An antibody Fv against a Thermofilum nucleotidyltransferase domain

The target was a nucleotidyltransferase domain-containing protein from Thermofilum sp., possibly a single domain of a larger protein. The site lay mainly along a helix and the tryptophan-bearing loop after it. All structures here were computed, and every binding outcome came from scoring those modelled interfaces, with nothing measured.

Target sequence: MEILVEAVKTVFGEGAEVYVFGSAVEGKLTVDSDVDIAIILEEPPRASREKSRLLSRLWKVMEEKGVPWWYPFEIHLLTKEELSLLEGAKLVRVL

Starting Fv: VH: EVKLVESEGGLVQPGSSMKFSCTASGFTFSSKSMAWVRQVPGKGLEWVANIDRDGSSTDYLDSLKSRFIISRDNAKNILYLQMSSLKSEDTATYYCARLEMRLGLSYWGQGTTLTVSS VL: DIVMTQSQKFMSTSVGDRVSVTCKASQNINYFLAWYQQKPGQSPKALIYSAFERASGVPDRFTGSGSGTDFTLTINNVQSEDLAYFCQQLKSRKLTFGGGTKLEIK

Predicted complex (target, then binder):
């Protein structure tokens, strides 16, 4: 988790907030489970191409910092308002 | 310049074993995950196996799992594919490739051909 | 296992045309999709990562689109040569390919 936080700071800056949610924090992980990560931005990209560009950059930075390629991170770029819509989800802030 | 060079292919009989190697240069081999992909002549691409950077985690096409072993020697910059109990349907060109996380296969070798014929 | 389907095995086209190659995943793969080009007698070459991102040195006449289960590679100004295009999913650890689409260029 420390490595993910370092990578997020590199790509999105020191002011980004990061949360873990979903089955990873609810104790419901299976072998096929993703680890859901919310990165909170004031203006997340609206276009799929720009979102893909930023997330590809994040993955490359994580590789440089030693994250195994097979880590099942699912990255969500959200506003603070969108974060509040994760009903019933347990959120653990990590940045 | 990134280069991936597969060892020479061959013609073998069914039931034989063979080992391919892939020599990597132009990048820090120990920092990259790797894969093998094969292609039957005139057909599409079939993923065979992948291996993480330190060799501790591997994945295989289910039908090959009992017969094929992917491995790596990071001191020598070599990726391997050990193939046993070979069948005619294993006849293909085998490519070694560099895996870029969940993005794709960025660099490919020239390919090496295995022919399994009775 | 995630099955990747390229329903168009062959497509006829002419130099200068705009062509769309499609790829469908059997389940949601978000944007974890790559496209490859293979020229006759050559190894595959990466074209598109992450459904949208052109690999280094790939001209902008190649455009990726889609997400989830339905993906398209659009090729503007088709060049001369018979070429094959393959999609691959990277959502799961078993990095399966589509069956491929060959362009027949007159």
């Amino acid at each position: 988790m420390e490595i993910l936080v370092e990578a997020v700071k590199t790509v999105f800056g020191e002011g980004a907030e990061v949360y873990v949610f979903g089955s990873a924090v609810e104790g419901k992980l299976t072998v096929d489970s993703d680890v859901d990560i919310a990165i909170i931005l004031e203006e997340p990209p609206r276009a799929s191409r720009e979102k893909s560009r930023l997330l590809s950059r994040l993955w490359k930075v994580m590789e440089e910092k030693g994250v195994p390629w097979w880590y099942p991170f699912e990255i969500h770029l959200l506003t603070k308002e969108e974060l509040s819509l994760l009903e019933g989800a347990k959120l653990v802030r990590v940045l | 310049e990134v280069k991936l060079v597969e060892s020479e292919g061959g013609l073998v009989q069914p039931g034989s074993s063979m080992k391919f190697s892939c020599t990597a240069s132009g990048f820090t081999f120990s920092s990259k995950s790797m894969a093998w992909v094969r292609q039957v002549p005139g057909k599409g691409l079939e993923w065979v196996a992948n291996i993480d950077r330190d060799g501790s985690s591997t994945d295989y096409l289910d039908s090959l799992k009992s017969r094929f072993i992917i491995s790596r020697d990071n001191a020598k910059n070599i990726l391997y594919l050990q193939m046993s109990s070979l069948k005619s349907e294993d006849t293909a060109t085998y490519y070694c490739a560099r895996l870029e996380m969940r993005l794709g296969l960025s660099y490919w070798g020239q390919g090496t051909t295995l022919t399994v014929s009775s | 296992d995630i099955v990747m389907t390229q329903s168009q095995k062959f497509m006829s086209t002419s130099v200068g045309d705009r062509v769309s190659v499609t790829c469908k995943a059997s389940q949601n793969i978000n944007y974890f999709l790559a496209w490859y080009q293979q020229k006759p007698g050559q190894s595959p070459k990466a074209l598109i990562y992450s459904a949208f991102e052109r690999a280094s040195g790939v001209p902008d006449r190649f455009t990726g689109s889609g997400s989830g289960t339905d993906f398209t590679l659009t090729i503007n100004n088709v060049q001369s040569e018979d070429l094959a295009y393959f999609c691959q999913q990277l959502k799961s650890r078993k990095l399966t390919f589509g069956g491929g689409t060959k362009l027949e260029i007159k």

Numbering runs sequentially along each chain. Binder residues are marked VH or VL, and unmarked residues belong to the target. Each candidate was compared with the parent sequence, the best design up to that point.

The first candidate, VL p.Tyr31Phe + p.Ser50Gly + p.Phe52Tyr, was predicted to bind more tightly and became the parent sequence. The ring at VL 31 moved from Leu55 to Ser48, Lys51 and Ser52. VL Gly50 kept a backbone hydrogen bond to Ser52 but gave up the serine's bond to Ser56, while VL Tyr52 lay against Ser48, Arg49 and Ser52 as phenylalanine had. No single mutation could be credited.

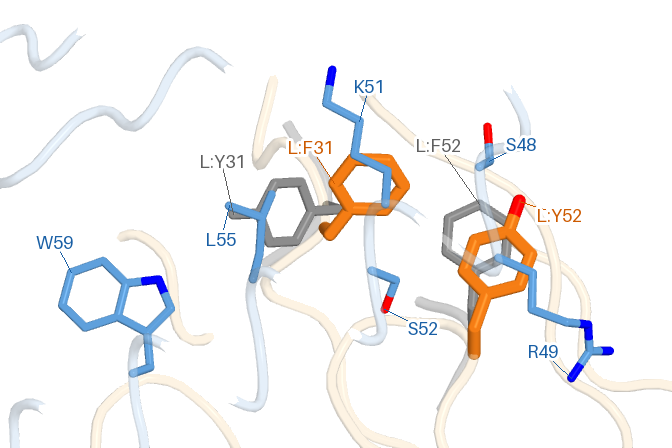
VL p.Phe52Tyr and p.Tyr31Phe near Ser48, Arg49, Ser52 and Leu55, with old side chains gray, new ones orange and target residues blue. Only one of the repeated predictions is pictured each time, with dashes for its possible hydrogen bonds; the discussion ignores those that don't recur across predictions.

VL p.Arg54Tyr, in CDR-L2, was computed to be strongly unfavorable. Tyrosine removed a positive charge near Arg49, packed against Ser48 and Arg49, and made a backbone hydrogen bond to Ser52. Framework VL Tyr49 lost its packing on Ser56, but the contacts did not explain so large a penalty.

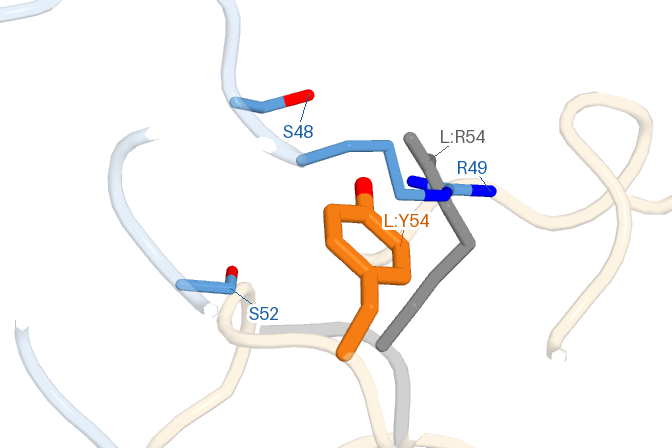
VL p.Arg54Tyr beside Ser48, Arg49 and Ser52, with the old binder overlaid on the new pose.

In CDR-H2, VH p.Arg53Gln was expected to hurt binding. Arginine had hydrogen-bonded to the Glu63 backbone and rested on Gly66, whereas glutamine bonded to the Val67 backbone instead. A long, positive side chain may better suit the exposed carbonyls where the helix ends.

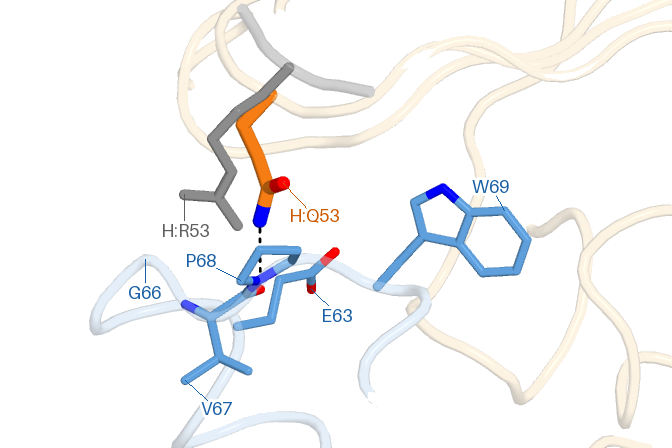
VH p.Arg53Gln near Glu63, Gly66 and Val67.

The candidate with VH p.Met101Tyr, in CDR-H3, was predicted to bind more weakly. Methionine had nestled among Trp59, Met62, Glu63, Val67 and Trp69. Tyrosine kept the tryptophans and bonded to the Trp69 backbone but lost the rest, suggesting that a flexible chain followed this surface better than a rigid ring.

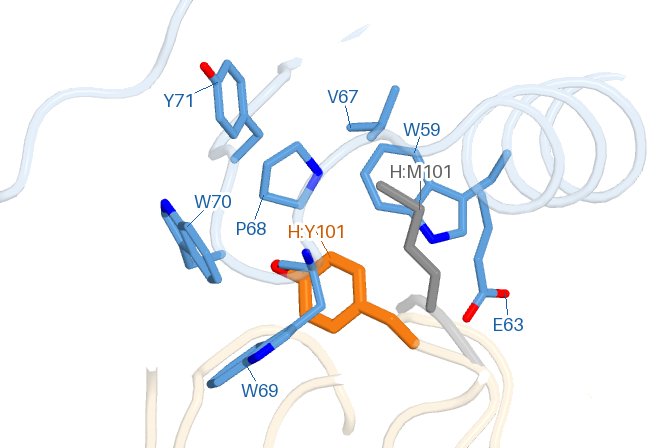
VH p.Met101Tyr near Trp59, Glu63, Val67 and Trp69.

VH p.Lys32Arg + p.Leu99Ile with VL p.Gly50Ile was computed to be highly unfavorable. The VH replacements preserved the salt bridge to Glu63 and the packing on Trp69. VL Ile50 pressed against Ser52 and Ser56 without glycine's backbone hydrogen bond. Crowding at the helix was a plausible cause, though this mutation was not tested alone.

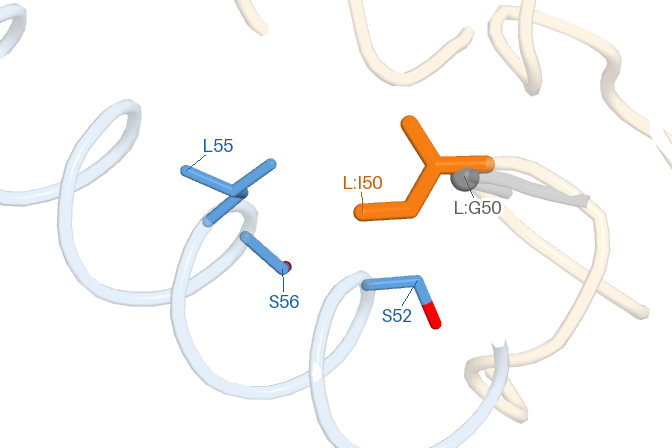
VL p.Gly50Ile beside Ser52, Leu55 and Ser56.

VH p.Asn50Thr, in CDR-H2, was expected to help and was carried forward. Both side chains touched Trp69, but threonine's methyl group may have offered the indole a better nonpolar surface. VH Arg102 also gained packing on Trp69 and Trp70, while losing its hydrogen bond to the Tyr71 backbone.

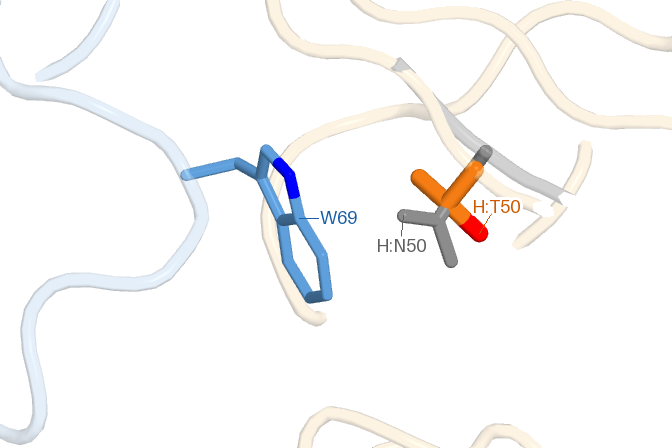
VH p.Asn50Thr beside Trp69.

With VL p.Glu53Gln, the Fv was predicted to bind more tightly, and this became the parent sequence. Glutamate had packed on the target's Arg53 and bonded to its backbone. Glutamine kept the packing and bonded instead to Ser52 and the Arg49 backbone, while VL Tyr49 gained a hydrogen bond to Lys60. The amide can donate hydrogen bonds as well as accept them, which probably mattered more than a negative charge near these arginines.

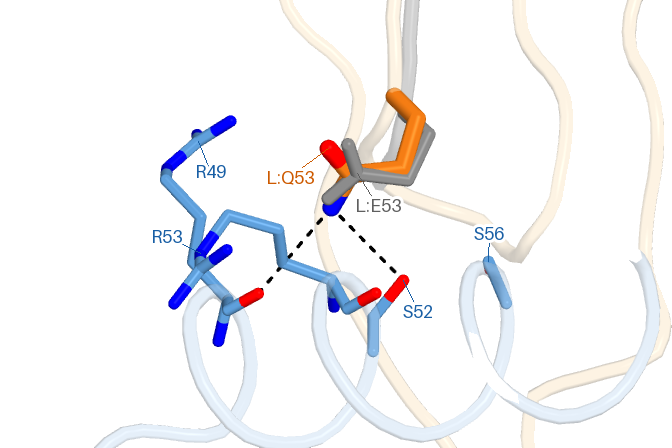
VL p.Glu53Gln among Arg49, Ser52 and Arg53.

VH p.Asp59Trp + p.Glu100Tyr + p.Met101Phe was expected to hurt considerably. VH Trp59 reached Trp69 and Trp70, which aspartate had hardly approached, and VH Tyr100 met Lys60 while removing a negative charge near Glu63. VH Phe101 exchanged Met62 for Val67 and Pro68. However, VH Arg53 lost its bond to Glu63 and VH Ser57 left Trp70, so the combined bulk may have displaced existing contacts.

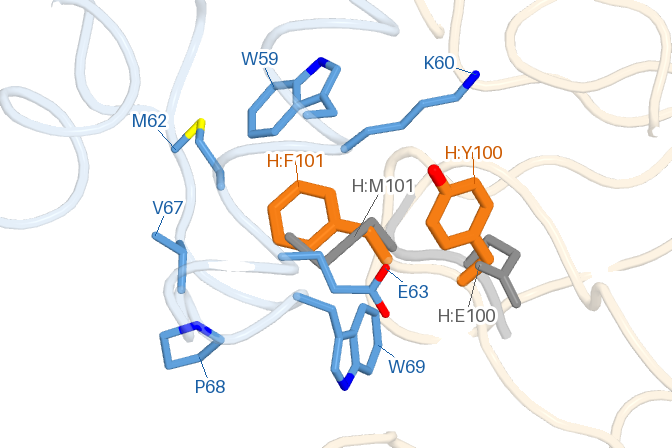
VH p.Met101Phe and p.Glu100Tyr near Trp59, Lys60, Glu63 and Trp69.

VL p.Phe31Trp, in CDR-L1, was computed to be about neutral and was not kept. Phenylalanine rested on Leu55 in this parent sequence, and tryptophan extended that contact to Ser56 and Trp59. The larger ring fitted without evident benefit.

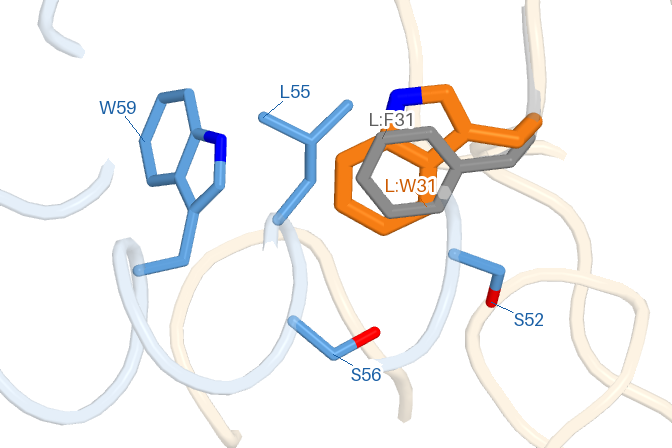
VL p.Phe31Trp near Leu55, Ser56 and Trp59.

The candidate combining VH p.Ser31Thr + p.Asp52Leu with VL p.Tyr49Met was predicted to bind much more weakly. VH Thr31 only grazed Glu63, as serine had, and VH Leu52 picked up Pro68, while neighboring VH Arg53 lost Gly66 and Val67. VL Met49 held no stable contact where tyrosine had engaged Ser56 and Lys60. Either region could have been responsible.

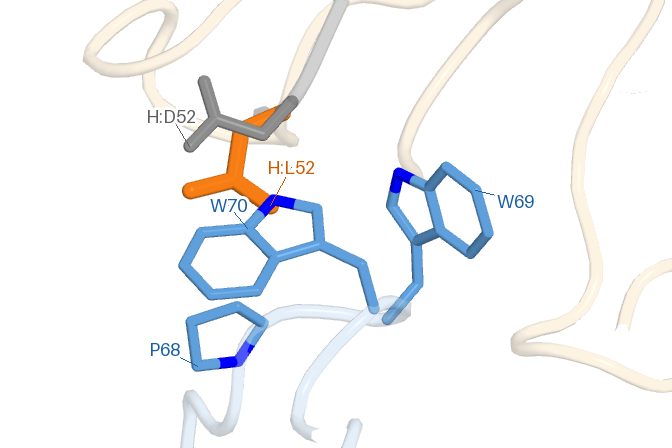
VH p.Asp52Leu near Pro68, Trp69 and Trp70.

VL p.Tyr52Arg + p.Lys91Glu + p.Arg93Lys was computed to be very unfavorable. The complex could not be modelled reliably, so its contacts were unknown. In the parent sequence, VL Tyr52 lay against Arg49, VL Lys91 formed a salt bridge with Asp34, and VL Arg93 packed on Trp69 and Trp70. New like-charge pairs at Arg49 and Asp34 may have contributed.

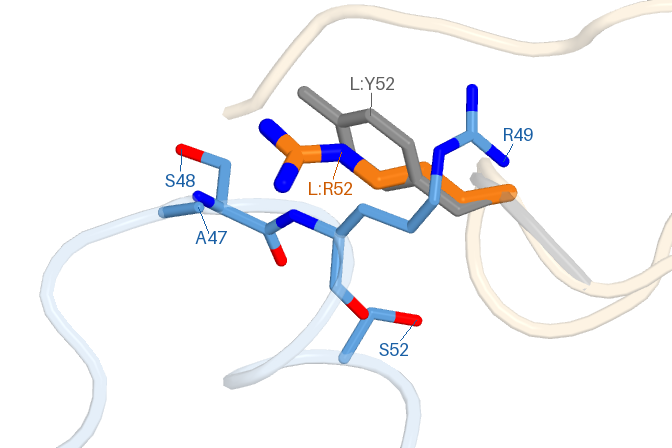
VL p.Tyr52Arg near Ser48, Arg49 and Ser52, with the variant overlaid on the earlier design's pose.

VL p.Phe31Asn was expected to hurt. The small polar side chain left Leu55 and only brushed Ser52, and VL Tyr49 lost its bond to Lys60. Since tryptophan had been tolerated, this position seemed to need a sizeable hydrophobic surface.

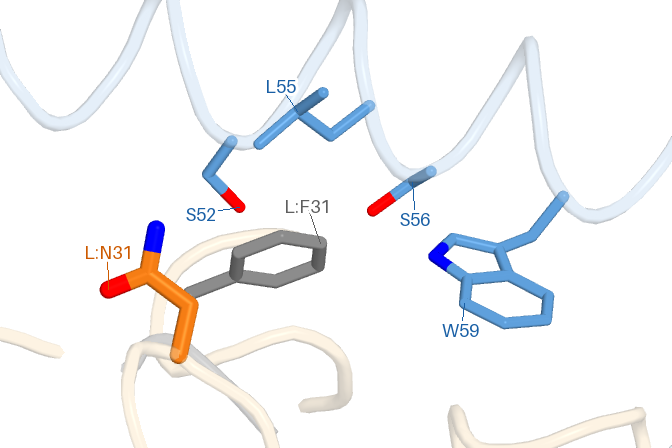
VL p.Phe31Asn near Ser52 and Leu55.

After VL p.Tyr52Leu, the Fv was predicted to bind about as tightly as before, and the parent sequence stayed. Leucine reproduced the packing on Ser48, Arg49 and Ser52 and the backbone hydrogen bond to Arg49. Neither the ring nor its hydroxyl appeared essential.

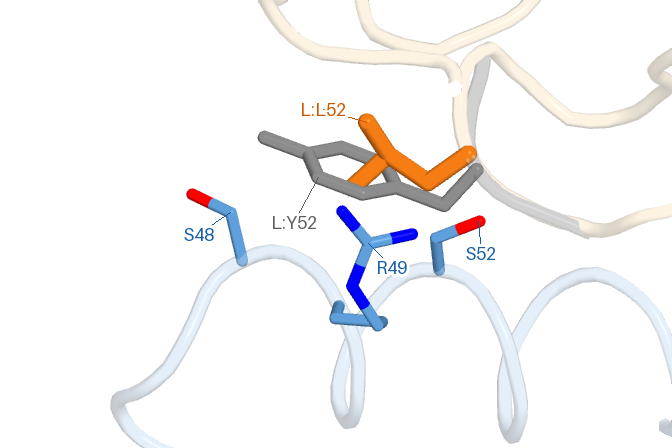
VL p.Tyr52Leu against Ser48, Arg49 and Ser52.

The reversion VL p.Gly50Ser was expected to make little difference and was not adopted. Serine kept the backbone bond to Ser52 and restored the bond to Ser56, while VL Gly64 lost its bond to Arg49. Either small residue apparently fitted, which hinted that glycine had not driven the first candidate's gain.

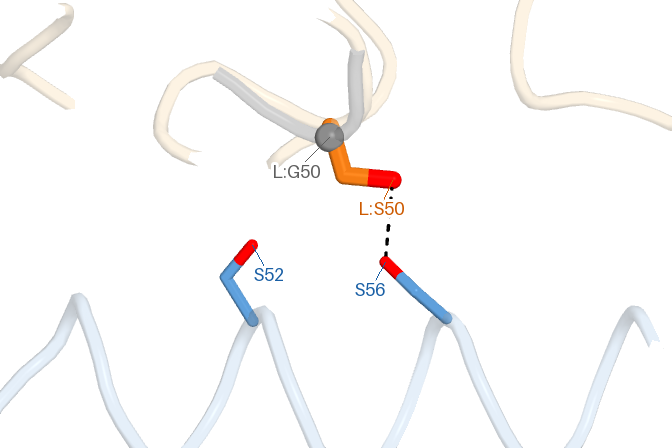
VL p.Gly50Ser beside Ser52 and Ser56.

VH p.Ser57Thr, in CDR-H2, was computed to be essentially neutral, leaving the parent sequence in place. Threonine packed on Trp70 as serine had and added a hydrogen bond to it, but the bond from VL Gly64 to Arg49 disappeared.

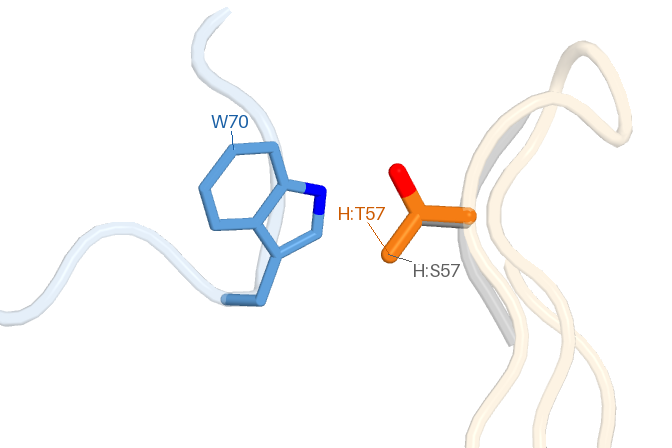
VH p.Ser57Thr beside Trp70.

VH p.Arg102Met with VL p.Tyr49His + p.Tyr52Ser was predicted to bind far more weakly. VH Arg102 had packed on Trp59, Trp69 and Trp70 and bonded to the loop backbone. Methionine, which cannot donate those side-chain bonds, left the loop and lay on Leu55, Ser56 and Trp59. VL His49 lost Lys60, VL Ser52 covered less of the helix, and the salt bridge from VH Lys32 to Glu63 broke. These effects could not be separated.

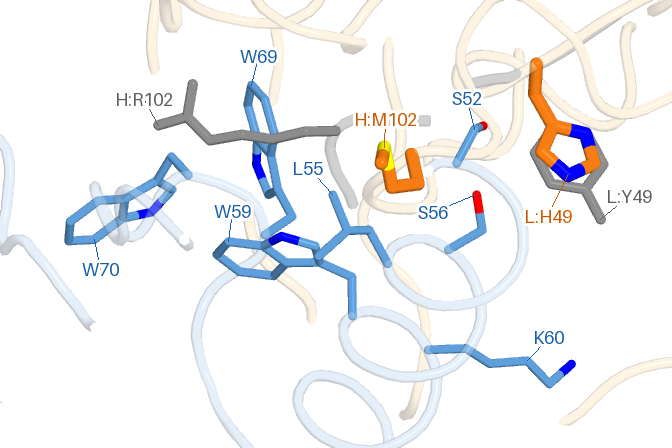
VH p.Arg102Met and VL p.Tyr49His near Ser56, Trp59, Lys60, Trp69 and Trp70.

VH p.Lys32Asp + p.Ser33Arg with VL p.Phe31Asn was expected to hurt severely. No dependable binding arrangement emerged, so any explanation was tentative. Aspartate replaced the salt-bridge partner of Glu63 with a like charge, arginine added bulk where serine had met Trp69, and the VL mutation had already been computed to be unfavorable alone.

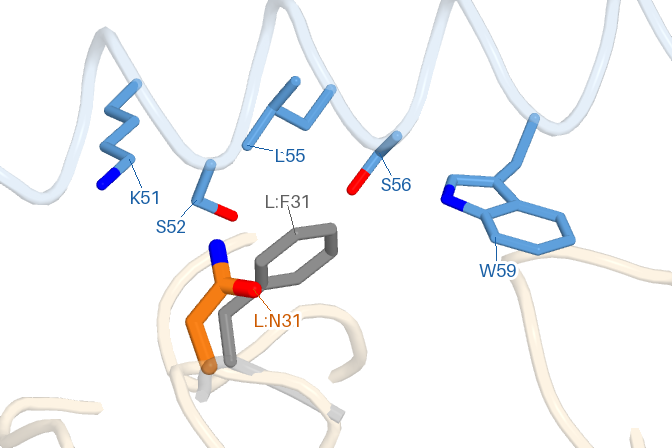
VL p.Phe31Asn near Ser52 and Leu55, with the variant overlaid on the earlier design's pose.

In the framework, VL p.Tyr49Pro was computed to be strongly unfavorable. Proline lost tyrosine's packing on Ser56 and Lys60 and its hydrogen bond to Lys60, and VH Arg53, VH Met101 and VH Arg102 each lost contact as well. Proline may also have distorted the approach to CDR-L2, but the methionine and histidine candidates, despite their other mutations, were consistent with a need for tyrosine itself.

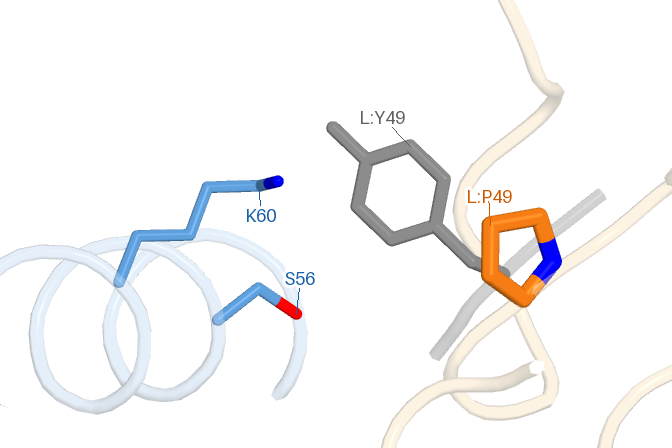
VL p.Tyr49Pro near Ser56 and Lys60.

The best design carried VH p.Asn50Thr and VL p.Tyr31Phe + p.Ser50Gly + p.Phe52Tyr + p.Glu53Gln. It was predicted to bind much more tightly than the starting Fv, with a confidently modelled interface.

Final Fv: VH: EVKLVESEGGLVQPGSSMKFSCTASGFTFSSKSMAWVRQVPGKGLEWVATIDRDGSSTDYLDSLKSRFIISRDNAKNILYLQMSSLKSEDTATYYCARLEMRLGLSYWGQGTTLTVSS VL: DIVMTQSQKFMSTSVGDRVSVTCKASQNINFFLAWYQQKPGQSPKALIYGAYQRASGVPDRFTGSGSGTDFTLTINNVQSEDLAYFCQQLKSRKLTFGGGTKLEIK

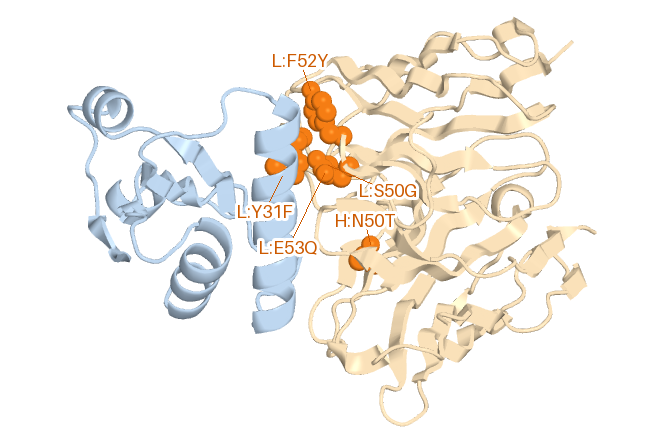
The final complex, with the target pale blue, the binder pale orange and side chains that differ from the start as orange spheres.

Around Trp59, Trp69 and Trp70, the predictions favored flexible VH Met101, threonine over asparagine at VH 50, and serine or threonine at VH 57. VH Arg53 was preferred to glutamine at the end of the helix. VH Arg102 on the loop and the salt bridges from VH Lys32 to Glu63 and VL Lys91 to Asp34 also looked worth keeping, although they were changed only in combinations.

Along the helix, the predictions favored a hydrophobic ring at VL 31, tyrosine at VL 49, glycine or serine at VL 50, tyrosine or leucine at VL 52, glutamine over glutamate at VL 53, and arginine over tyrosine at VL 54. They argued against a small polar residue at VL 31, proline at VL 49 and a ring at VH 101, and less certainly against bulk at VL 50 or new like charges facing Asp34, Arg49 or Glu63. Extra contacts alone did not reliably improve predicted binding.